Engineer: The target is a MafI family immunity protein from Streptomyces, or possibly one domain of it, and the binder is a 69-residue minibinder.

Target: MNHDREALIASWRRTRAHLDAARAYFAPLPGIDLSTTTEFLDHNELGLTFDCLVHLADDLGLPLDFWQHMDRAAREMRLYSDERHVPHREAADSCLRHLAVASERD

Starting binder: METPEERKKRLAKKVAEELKKVLKKAFELKAKIMEEIGDADEELREEVGREFEEFLQDLMKAIEKNLKV

Backbone model:
């Protein structure tokens, strides 16, 4: 029981770290509204944070490192799984497409 | 004099800001409901959590749509 909880908490911490790192790529960009992203992150809504970051990044041409952080967060949260009730599938599919494009340019 | 396009953007921004207030209230309500349920009924916590996640996802999309007007 307690070690399973510790493993889950550790996974959440790694996911949060990747999402924090990804969010930092927006700091130098003018006109980007991070308030919704930050609200979700503050409430530990990591899946919704992921959604926000994909949507914000969609047309910004962010570098490979950004999409690598997003990919690692998605893997920790198992967003690429075929399991039922993966509510973030649209954003996860978009992340995979962006990762592929960024990898080709890098 | 404000053009129709300028008015549309101004109102969309106002809608987005009001929806962000709803977002904060939704988190307050979620916290109160989860506290009332407690830890003993995990199935109910998961069901309520899914309902809030779906609502919050739709709210996020509405906010983002209005910010892009």
């Amino acid at each position: 029981m307690n070690h399973d909880r510790e493993a889950l908490i550790a996974s959440w911490r790694r996911t949060r770290a990747h999402l924090d790192a990804a969010r930092a790529y927006f700091a130098p960009l003018p006109g980007i509204d991070l308030s919704t992203t930050t609200e979700f992150l503050d409430h530990n809504e990591l899946g919704l944070t992921f959604d926000c970051l994909v949507h914000l990044a969609d047309d910004l041409g962010l570098p490979l490192d950004f999409w690598q952080h997003m990919d690692r967060a998605a893997r920790e949260m198992r967003l690429y799984s075929d399991e039922r009730h993966v509510p973030h599938r649209e954003a996860a599919d978009s992340c995979l497409r962006h990762l592929a494009v960024a990898s080709e340019r890098d | 004099m404000e053009t129709p396009e300028e008015r549309k953007k101004r109102l969309a921004k106002k809608v987005a800001e009001e929806l962000k207030k709803v977002l904060k209230k939704a988190f307050e309500l979620k916290a109160k409901i989860m506290e009332e349920i407690g830890d003993a009924d995990e199935e109910l916590r998961e069901e309520v959590g899914r309902e809030f996640e779906e609502f919050l996802q739709d709210l996020m999309k509405a906010i983002e749509k209005n910010l892009k007007v």

What is the site like?

Analyst: It is mostly helical. The target's Phe40, Leu48, Cys52 and Leu56 offer nonpolar surface among histidines and acidic residues, facing the binder's first and second helices. All structures and binding effects here are computed, not measured, and may be mistaken.

Engineer: The starting binder is our baseline. What does Lys20Glu do in its first helix?

Analyst: It scores below the baseline. Lysine forms a salt bridge with the target's Asp33 and a hydrogen bond to Ser35. Glutamate trades both for Thr36, and its charge probably suits this acidic edge less well.

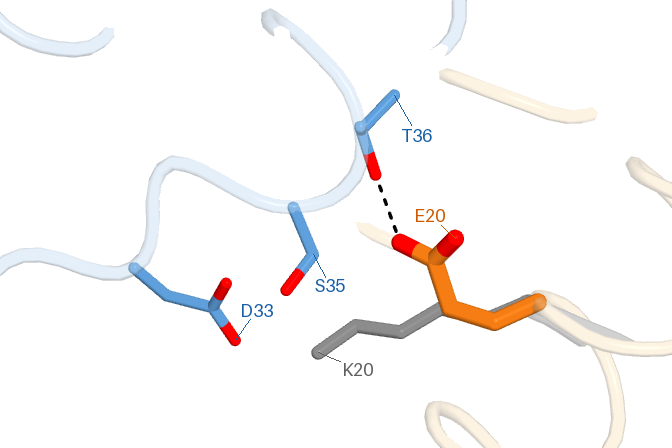
Lys20Glu near the target's Asp33, Ser35 and Thr36, with the old side chain gray, the new one orange and target residues blue. In every panel, a dashed line is a polar contact in that particular model; the text goes by what most predictions agree on, which may be fewer bonds.

Engineer: And Glu17Thr + Glu64Arg + Lys68Asn?

Analyst: That is far inferior by the score. Thr17 removes a negative charge near the target's Asp33, and position 68 only grazes the target either way. In the second helix, Arg64 bridges to the target's Asp51, which loses the binder's Gln57 and Met60. The new bridge may displace useful contacts, though no replacement is isolated.

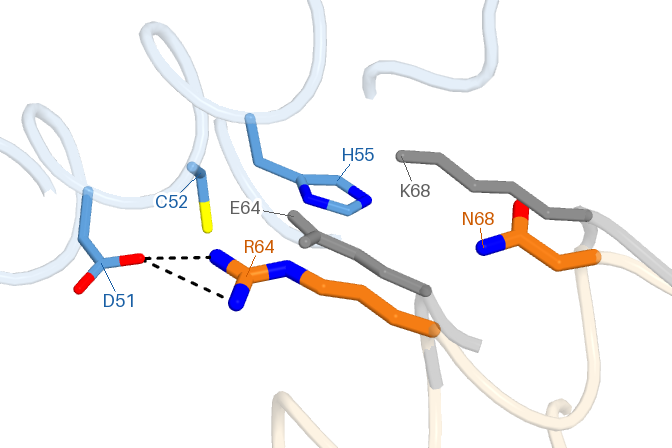
Glu64Arg + Lys68Asn beside the target's Asp51, Cys52 and His55.

Engineer: What about Lys20Gln + Lys30Glu + Gln57Lys?

Analyst: It scores far below the baseline. The first helix loses its salt bridges to the target's Asp33 and Glu45, and Glu30 puts acid beside acid. In the second helix, Lys57 lacks glutamine's hydrogen bond to the target's Asp51. Any of these could contribute.

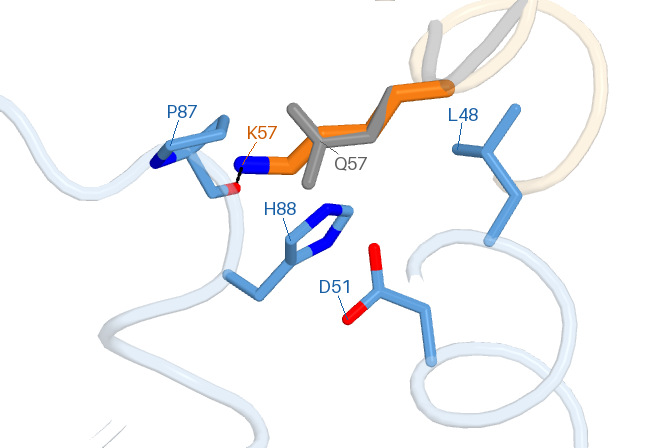
Gln57Lys among the target's Leu48, Asp51, Pro87 and His88.

Engineer: How does Phe27Glu + Glu53Asp + Leu56Lys fare?

Analyst: By the score, it is inferior. The binder's Phe27, in the first helix, and Leu56, in the second, both cover the target's Phe40. With them charged, the binder sits differently, perhaps because burying charge is costly. Glu27 ends up near the target's Asp51, while Asp53 has no lasting partner.

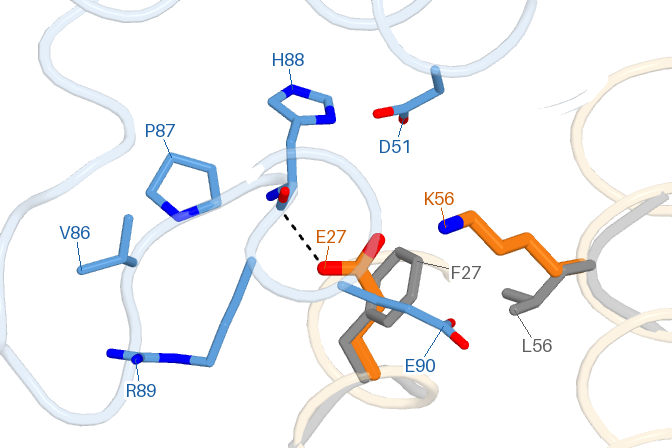
Phe27Glu + Leu56Lys near the target's Asp51, His88 and Glu90, with the old binder overlaid on the new pose.

Engineer: Take Lys30Tyr + Gln57Met + Met60Ala.

Analyst: This falls far below the baseline in score. Tyr30 gives up the salt bridge to the target's Glu45, and Met57 swaps hydrogen bonds for nonpolar contact. In the second helix, Met60 spans the target's Phe40, Asp51, Cys52 and His55, whereas alanine reaches only Phe40. That may leave a hollow, but the effects cannot be separated.

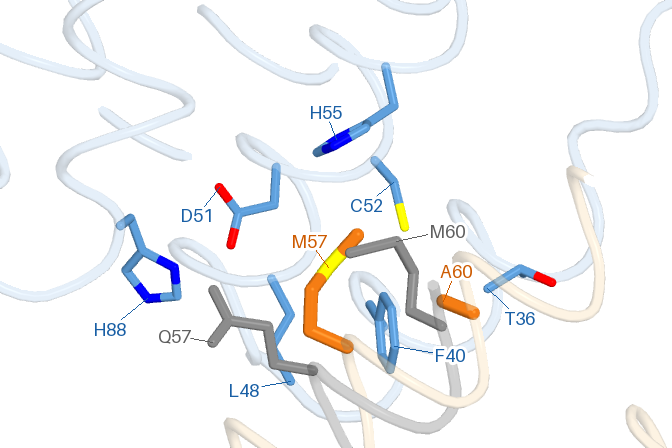
Gln57Met + Met60Ala facing the target's Phe40, Leu48, Asp51, Cys52 and His55.

Engineer: What happens with Ile63Phe, in the second helix?

Analyst: It is far inferior by the score. Isoleucine only brushes the target's Thr36, and phenylalanine finds no stable partner. The binder's Leu23, Leu56 and Met60 also lose contacts, so the ring may disturb how the helices settle.

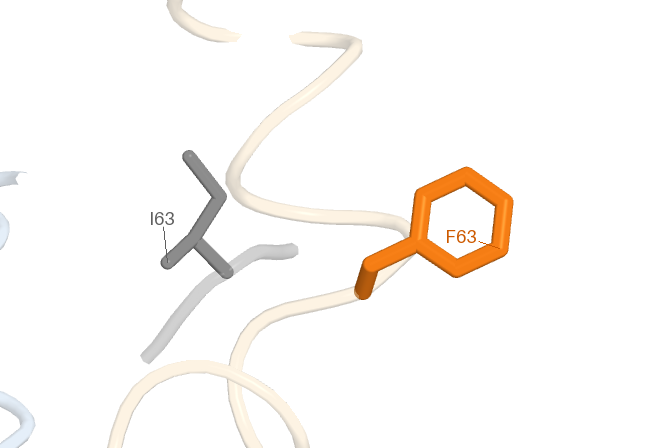
Ile63Phe with the old binder overlaid on the new pose and no target residue near enough to draw.

Engineer: And its neighbor, Glu64Leu?

Analyst: That scores above the baseline and replaces it. Glutamate hydrogen-bonds to the target's His55, while leucine rests against its Cys52, His55 and Leu56. Covering this largely nonpolar patch seems to outweigh the lost bond and some lost packing by the binder's Leu56 and Gln57.

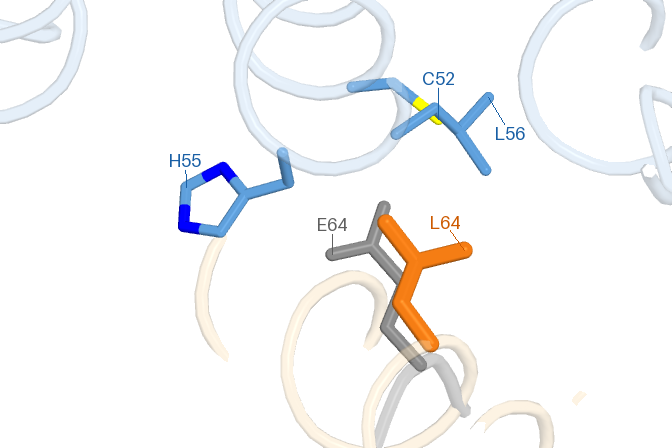
Glu64Leu against the target's Cys52, His55 and Leu56.

Engineer: With Leu64 in place, what does Phe27Leu do?

Analyst: It scores about level, so the baseline stays. Leucine meets the same target residues, Glu39, Phe40, His43 and Glu45, suggesting that an aromatic ring is unnecessary. The binder's Lys24 still touches the target's Glu39, though without its salt bridge.

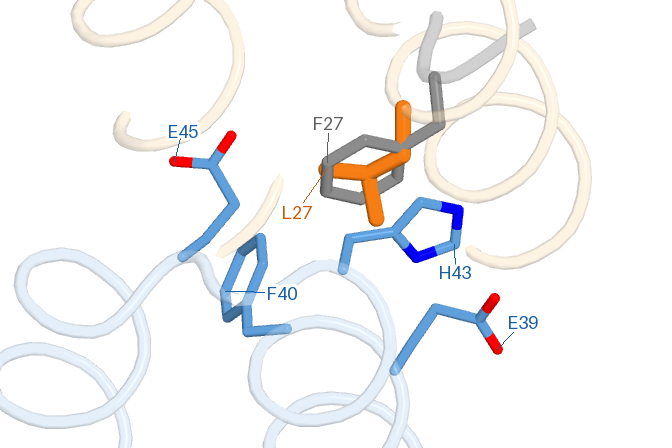
Phe27Leu beside the target's Glu39, Phe40, His43 and Glu45.

Engineer: How about Glu53Asp + Gln57Lys + Leu64Lys?

Analyst: The combination scores far below the baseline. Its placement is too uncertain for new contacts to be read. Putting charge where Leu64 covers nonpolar surface is one plausible cause.

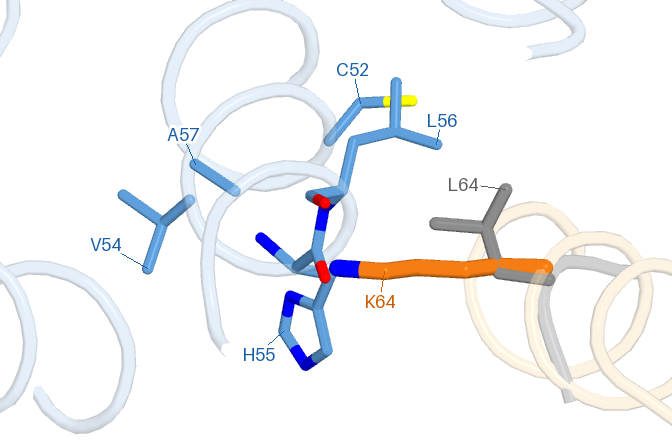
Leu64Lys near the target's Cys52, His55 and Leu56, with the variant overlaid on the earlier pose.

Engineer: Consider Lys24Gln + Glu53Asn + Ile63Glu.

Analyst: By the score, this step is far inferior. In the first helix, position 24 leaves the target's Glu39 for His88. Asn53 moves from the target's His88 to His55, and Glu63 lands by its Phe40 and acidic Glu45. The binder is rearranged, and the contacts do not show which replacement is responsible.

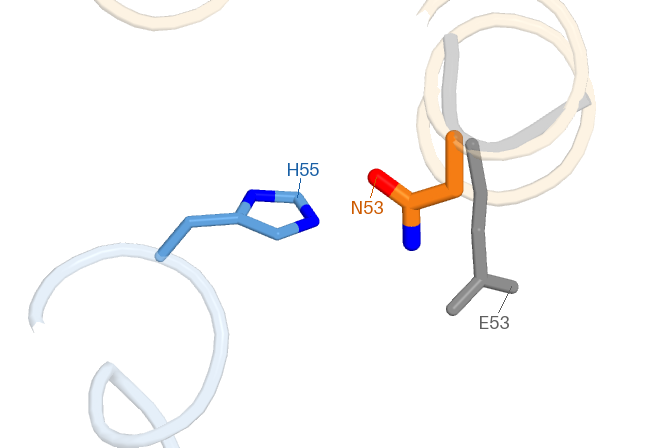
Glu53Asn near the target's His55, with the old binder overlaid on the new pose.

Engineer: What does Glu53Asp do alone?

Analyst: It scores below the baseline. From the second helix, glutamate reaches the target's Leu48 and hydrogen-bonds to His88. Aspartate, one carbon shorter, loses both yet stays near the target's Glu45, apparently keeping the repulsion without the compensation.

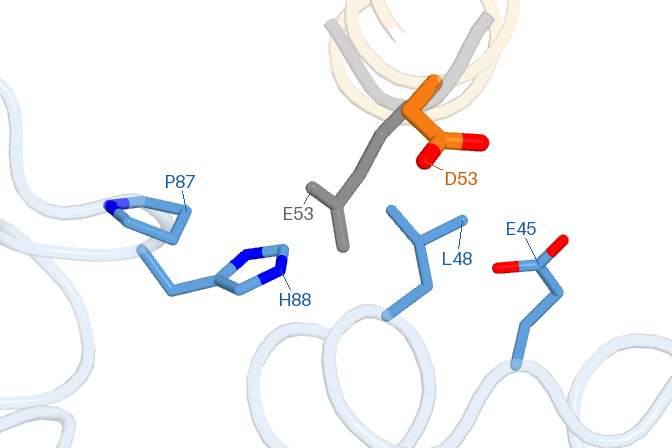
Glu53Asp among the target's Glu45, Leu48, Pro87 and His88.

Engineer: And Leu67Ala, near the end of that helix?

Analyst: The score is essentially unchanged, and the baseline stands. Leucine touches the target's Asp33 and alanine does not, so this peripheral contact seems to matter little.

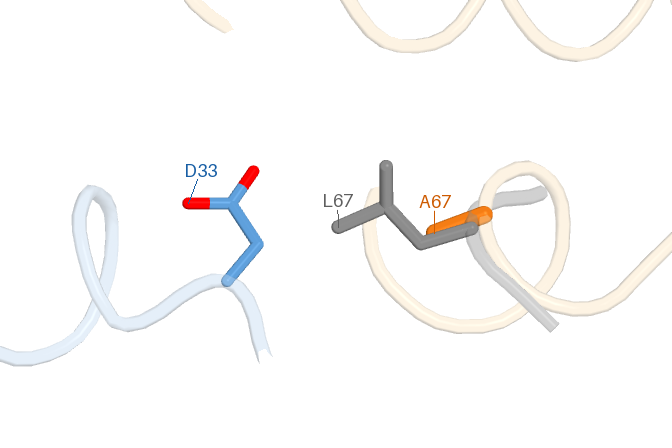
Leu67Ala near the target's Asp33.

Engineer: What comes of Phe27Leu + Glu53Asp + Gln57Ile?

Analyst: It is superior by the score and becomes the baseline. Leu27 keeps the target's Glu39, Phe40 and His43. Ile57 trades a hydrogen bond to the target's Asp51 for a nonpolar fit against Leu48, Asp51 and Pro87. Asp53 now touches the target's Leu48 and Pro87, and the binder's Arg50 also reaches Pro87. Since Phe27Leu alone is neutral and Glu53Asp alone inferior, Ile57 is the likeliest contributor, though it may depend on the others.

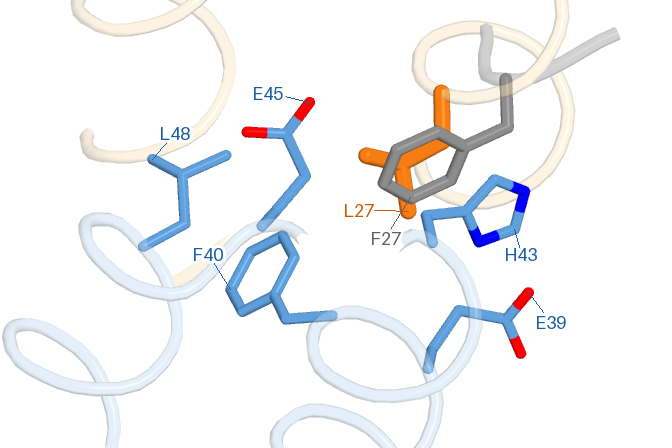
Phe27Leu beside the target's Glu39, Phe40, His43, Glu45 and Leu48.

Engineer: From that baseline, what about Met60Arg?

Analyst: It scores far below. Arginine gains a salt bridge to the target's Asp51 and a hydrogen bond to His55, but loses Phe40. The binder's Arg50 and Glu54 also leave the target's Pro87. Methionine's flexible, nonpolar chain probably fills this central space better.

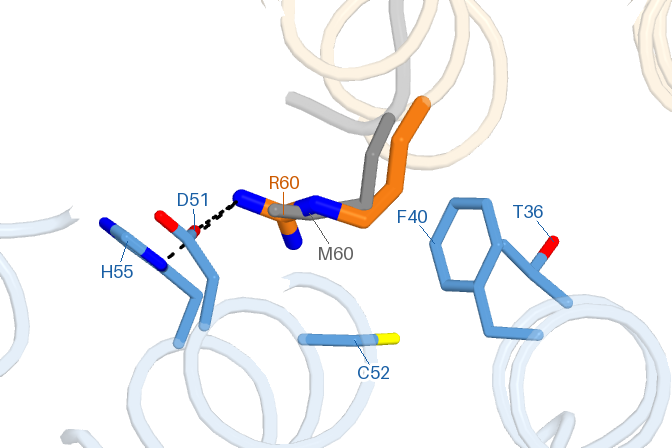
Met60Arg among the target's Thr36, Phe40, Asp51, Cys52 and His55.

Engineer: And Leu56Lys + Met60Tyr + Leu64Glu?

Analyst: That is far inferior by the score, and no reliable arrangement emerges. The original side chains form a stripe across the target's Leu48, Phe40, Cys52 and Leu56. Charges and a bulky ring plausibly spoil that fit.

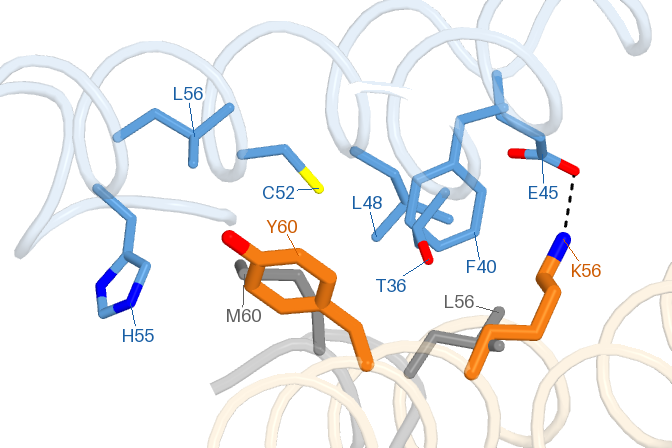
Met60Tyr + Leu56Lys near the target's Phe40, Leu48, Cys52 and His55.

Engineer: Back in the first helix, how does Leu27His fare?

Analyst: It comes out below the baseline in score. Histidine keeps the target's His43 and hydrogen-bonds to Glu45, but leaves Glu39 and Phe40. The polar bond seems a poor exchange for covering Phe40.

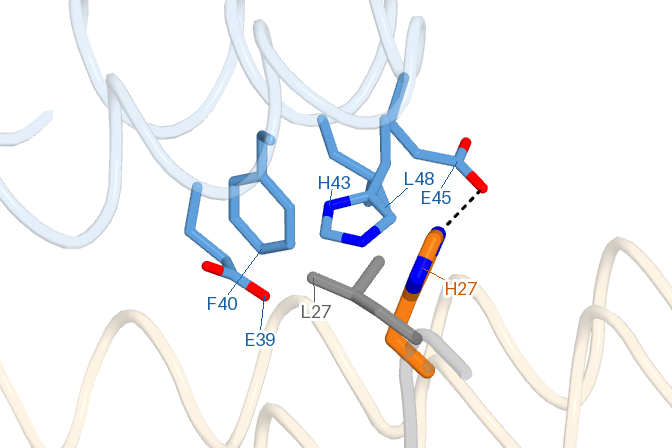
Leu27His beside the target's Glu39, Phe40, His43 and Glu45.

Engineer: And Leu27Glu?

Analyst: It is far inferior by the score. The binder shifts, carrying position 27 away from the target's Phe40 to Asp51, His55 and Glu90. A carboxylate is probably unwelcome in a nonpolar spot bordered by acids.

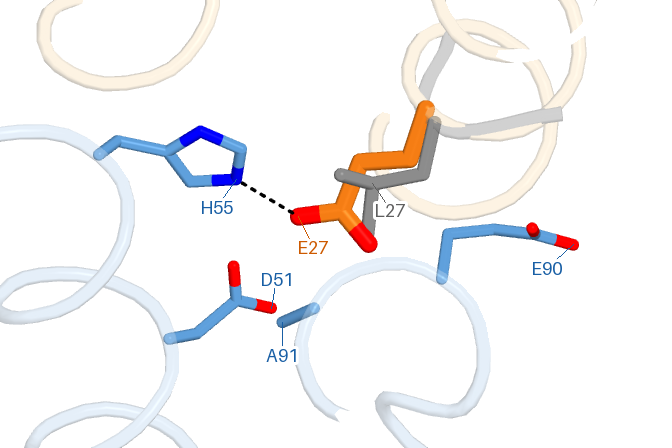
Leu27Glu near the target's Asp51, His55 and Glu90, with the old binder overlaid on the new pose.

Engineer: What about Lys20Tyr + Glu54Lys + Ile57Pro?

Analyst: It scores far below the baseline. Tyr20 gains hydrogen bonds around the target's Ser35 and Glu39 but loses the Asp33 salt bridge. Lys54 leaves the target's Pro87, and Pro57 retains only Leu48. Proline may also distort the second helix, though the blame cannot be apportioned.

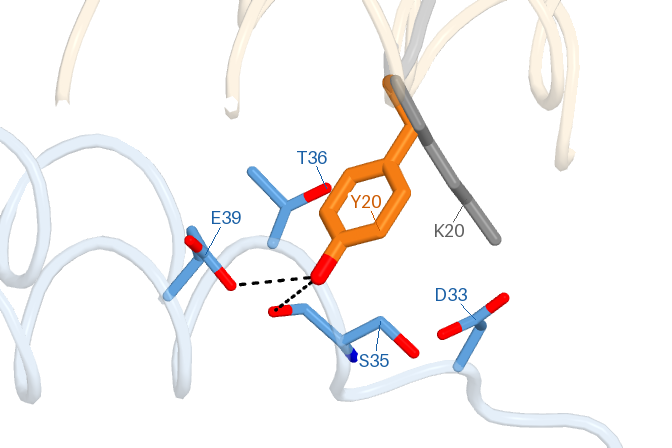
Lys20Tyr beside the target's Asp33, Ser35, Thr36 and Glu39.

Engineer: Which design is best overall?

Analyst: The one carrying Phe27Leu + Glu53Asp + Gln57Ile + Glu64Leu. It scores far above the start, with a confidently predicted interface.

Final binder: METPEERKKRLAKKVAEELKKVLKKALELKAKIMEEIGDADEELREEVGREFDEFLIDLMKAILKNLKV

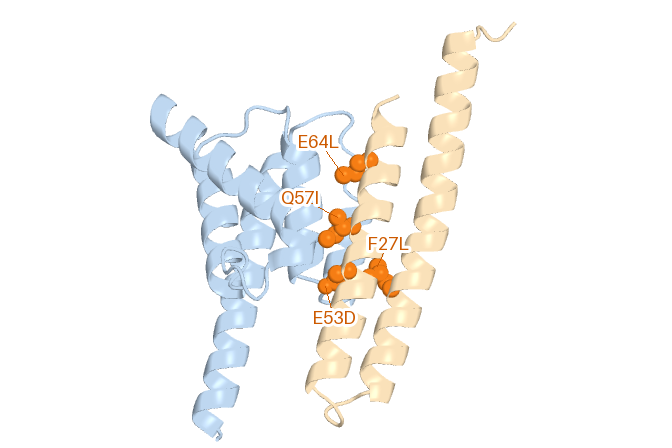
The final complex, with the target pale blue, the binder pale orange and side chains that differ from the start as orange spheres.

Engineer: So what does this target want from a binder?

Analyst: The predictions favor a nonpolar center: leucine or phenylalanine at binder position 27 and methionine at 60 over the target's Phe40, and leucine at 64 by its His55 and Leu56. The best design adds Ile57 against the target's Leu48 and Pro87, and keeps its own Leu23 and Leu56.

At the rim, the predictions favor Lys20 by the target's Asp33, while Lys30 and Lys61 pair with its Glu45 and Glu90, though neither is changed alone. Asp53 has support only alongside Leu27 and Ile57, and Leu67 looks dispensable.

They argue against charge at binder positions 27, 60 and 64, even when it makes new polar bonds, and against an acid at 20, phenylalanine at 63 and probably proline within the second helix.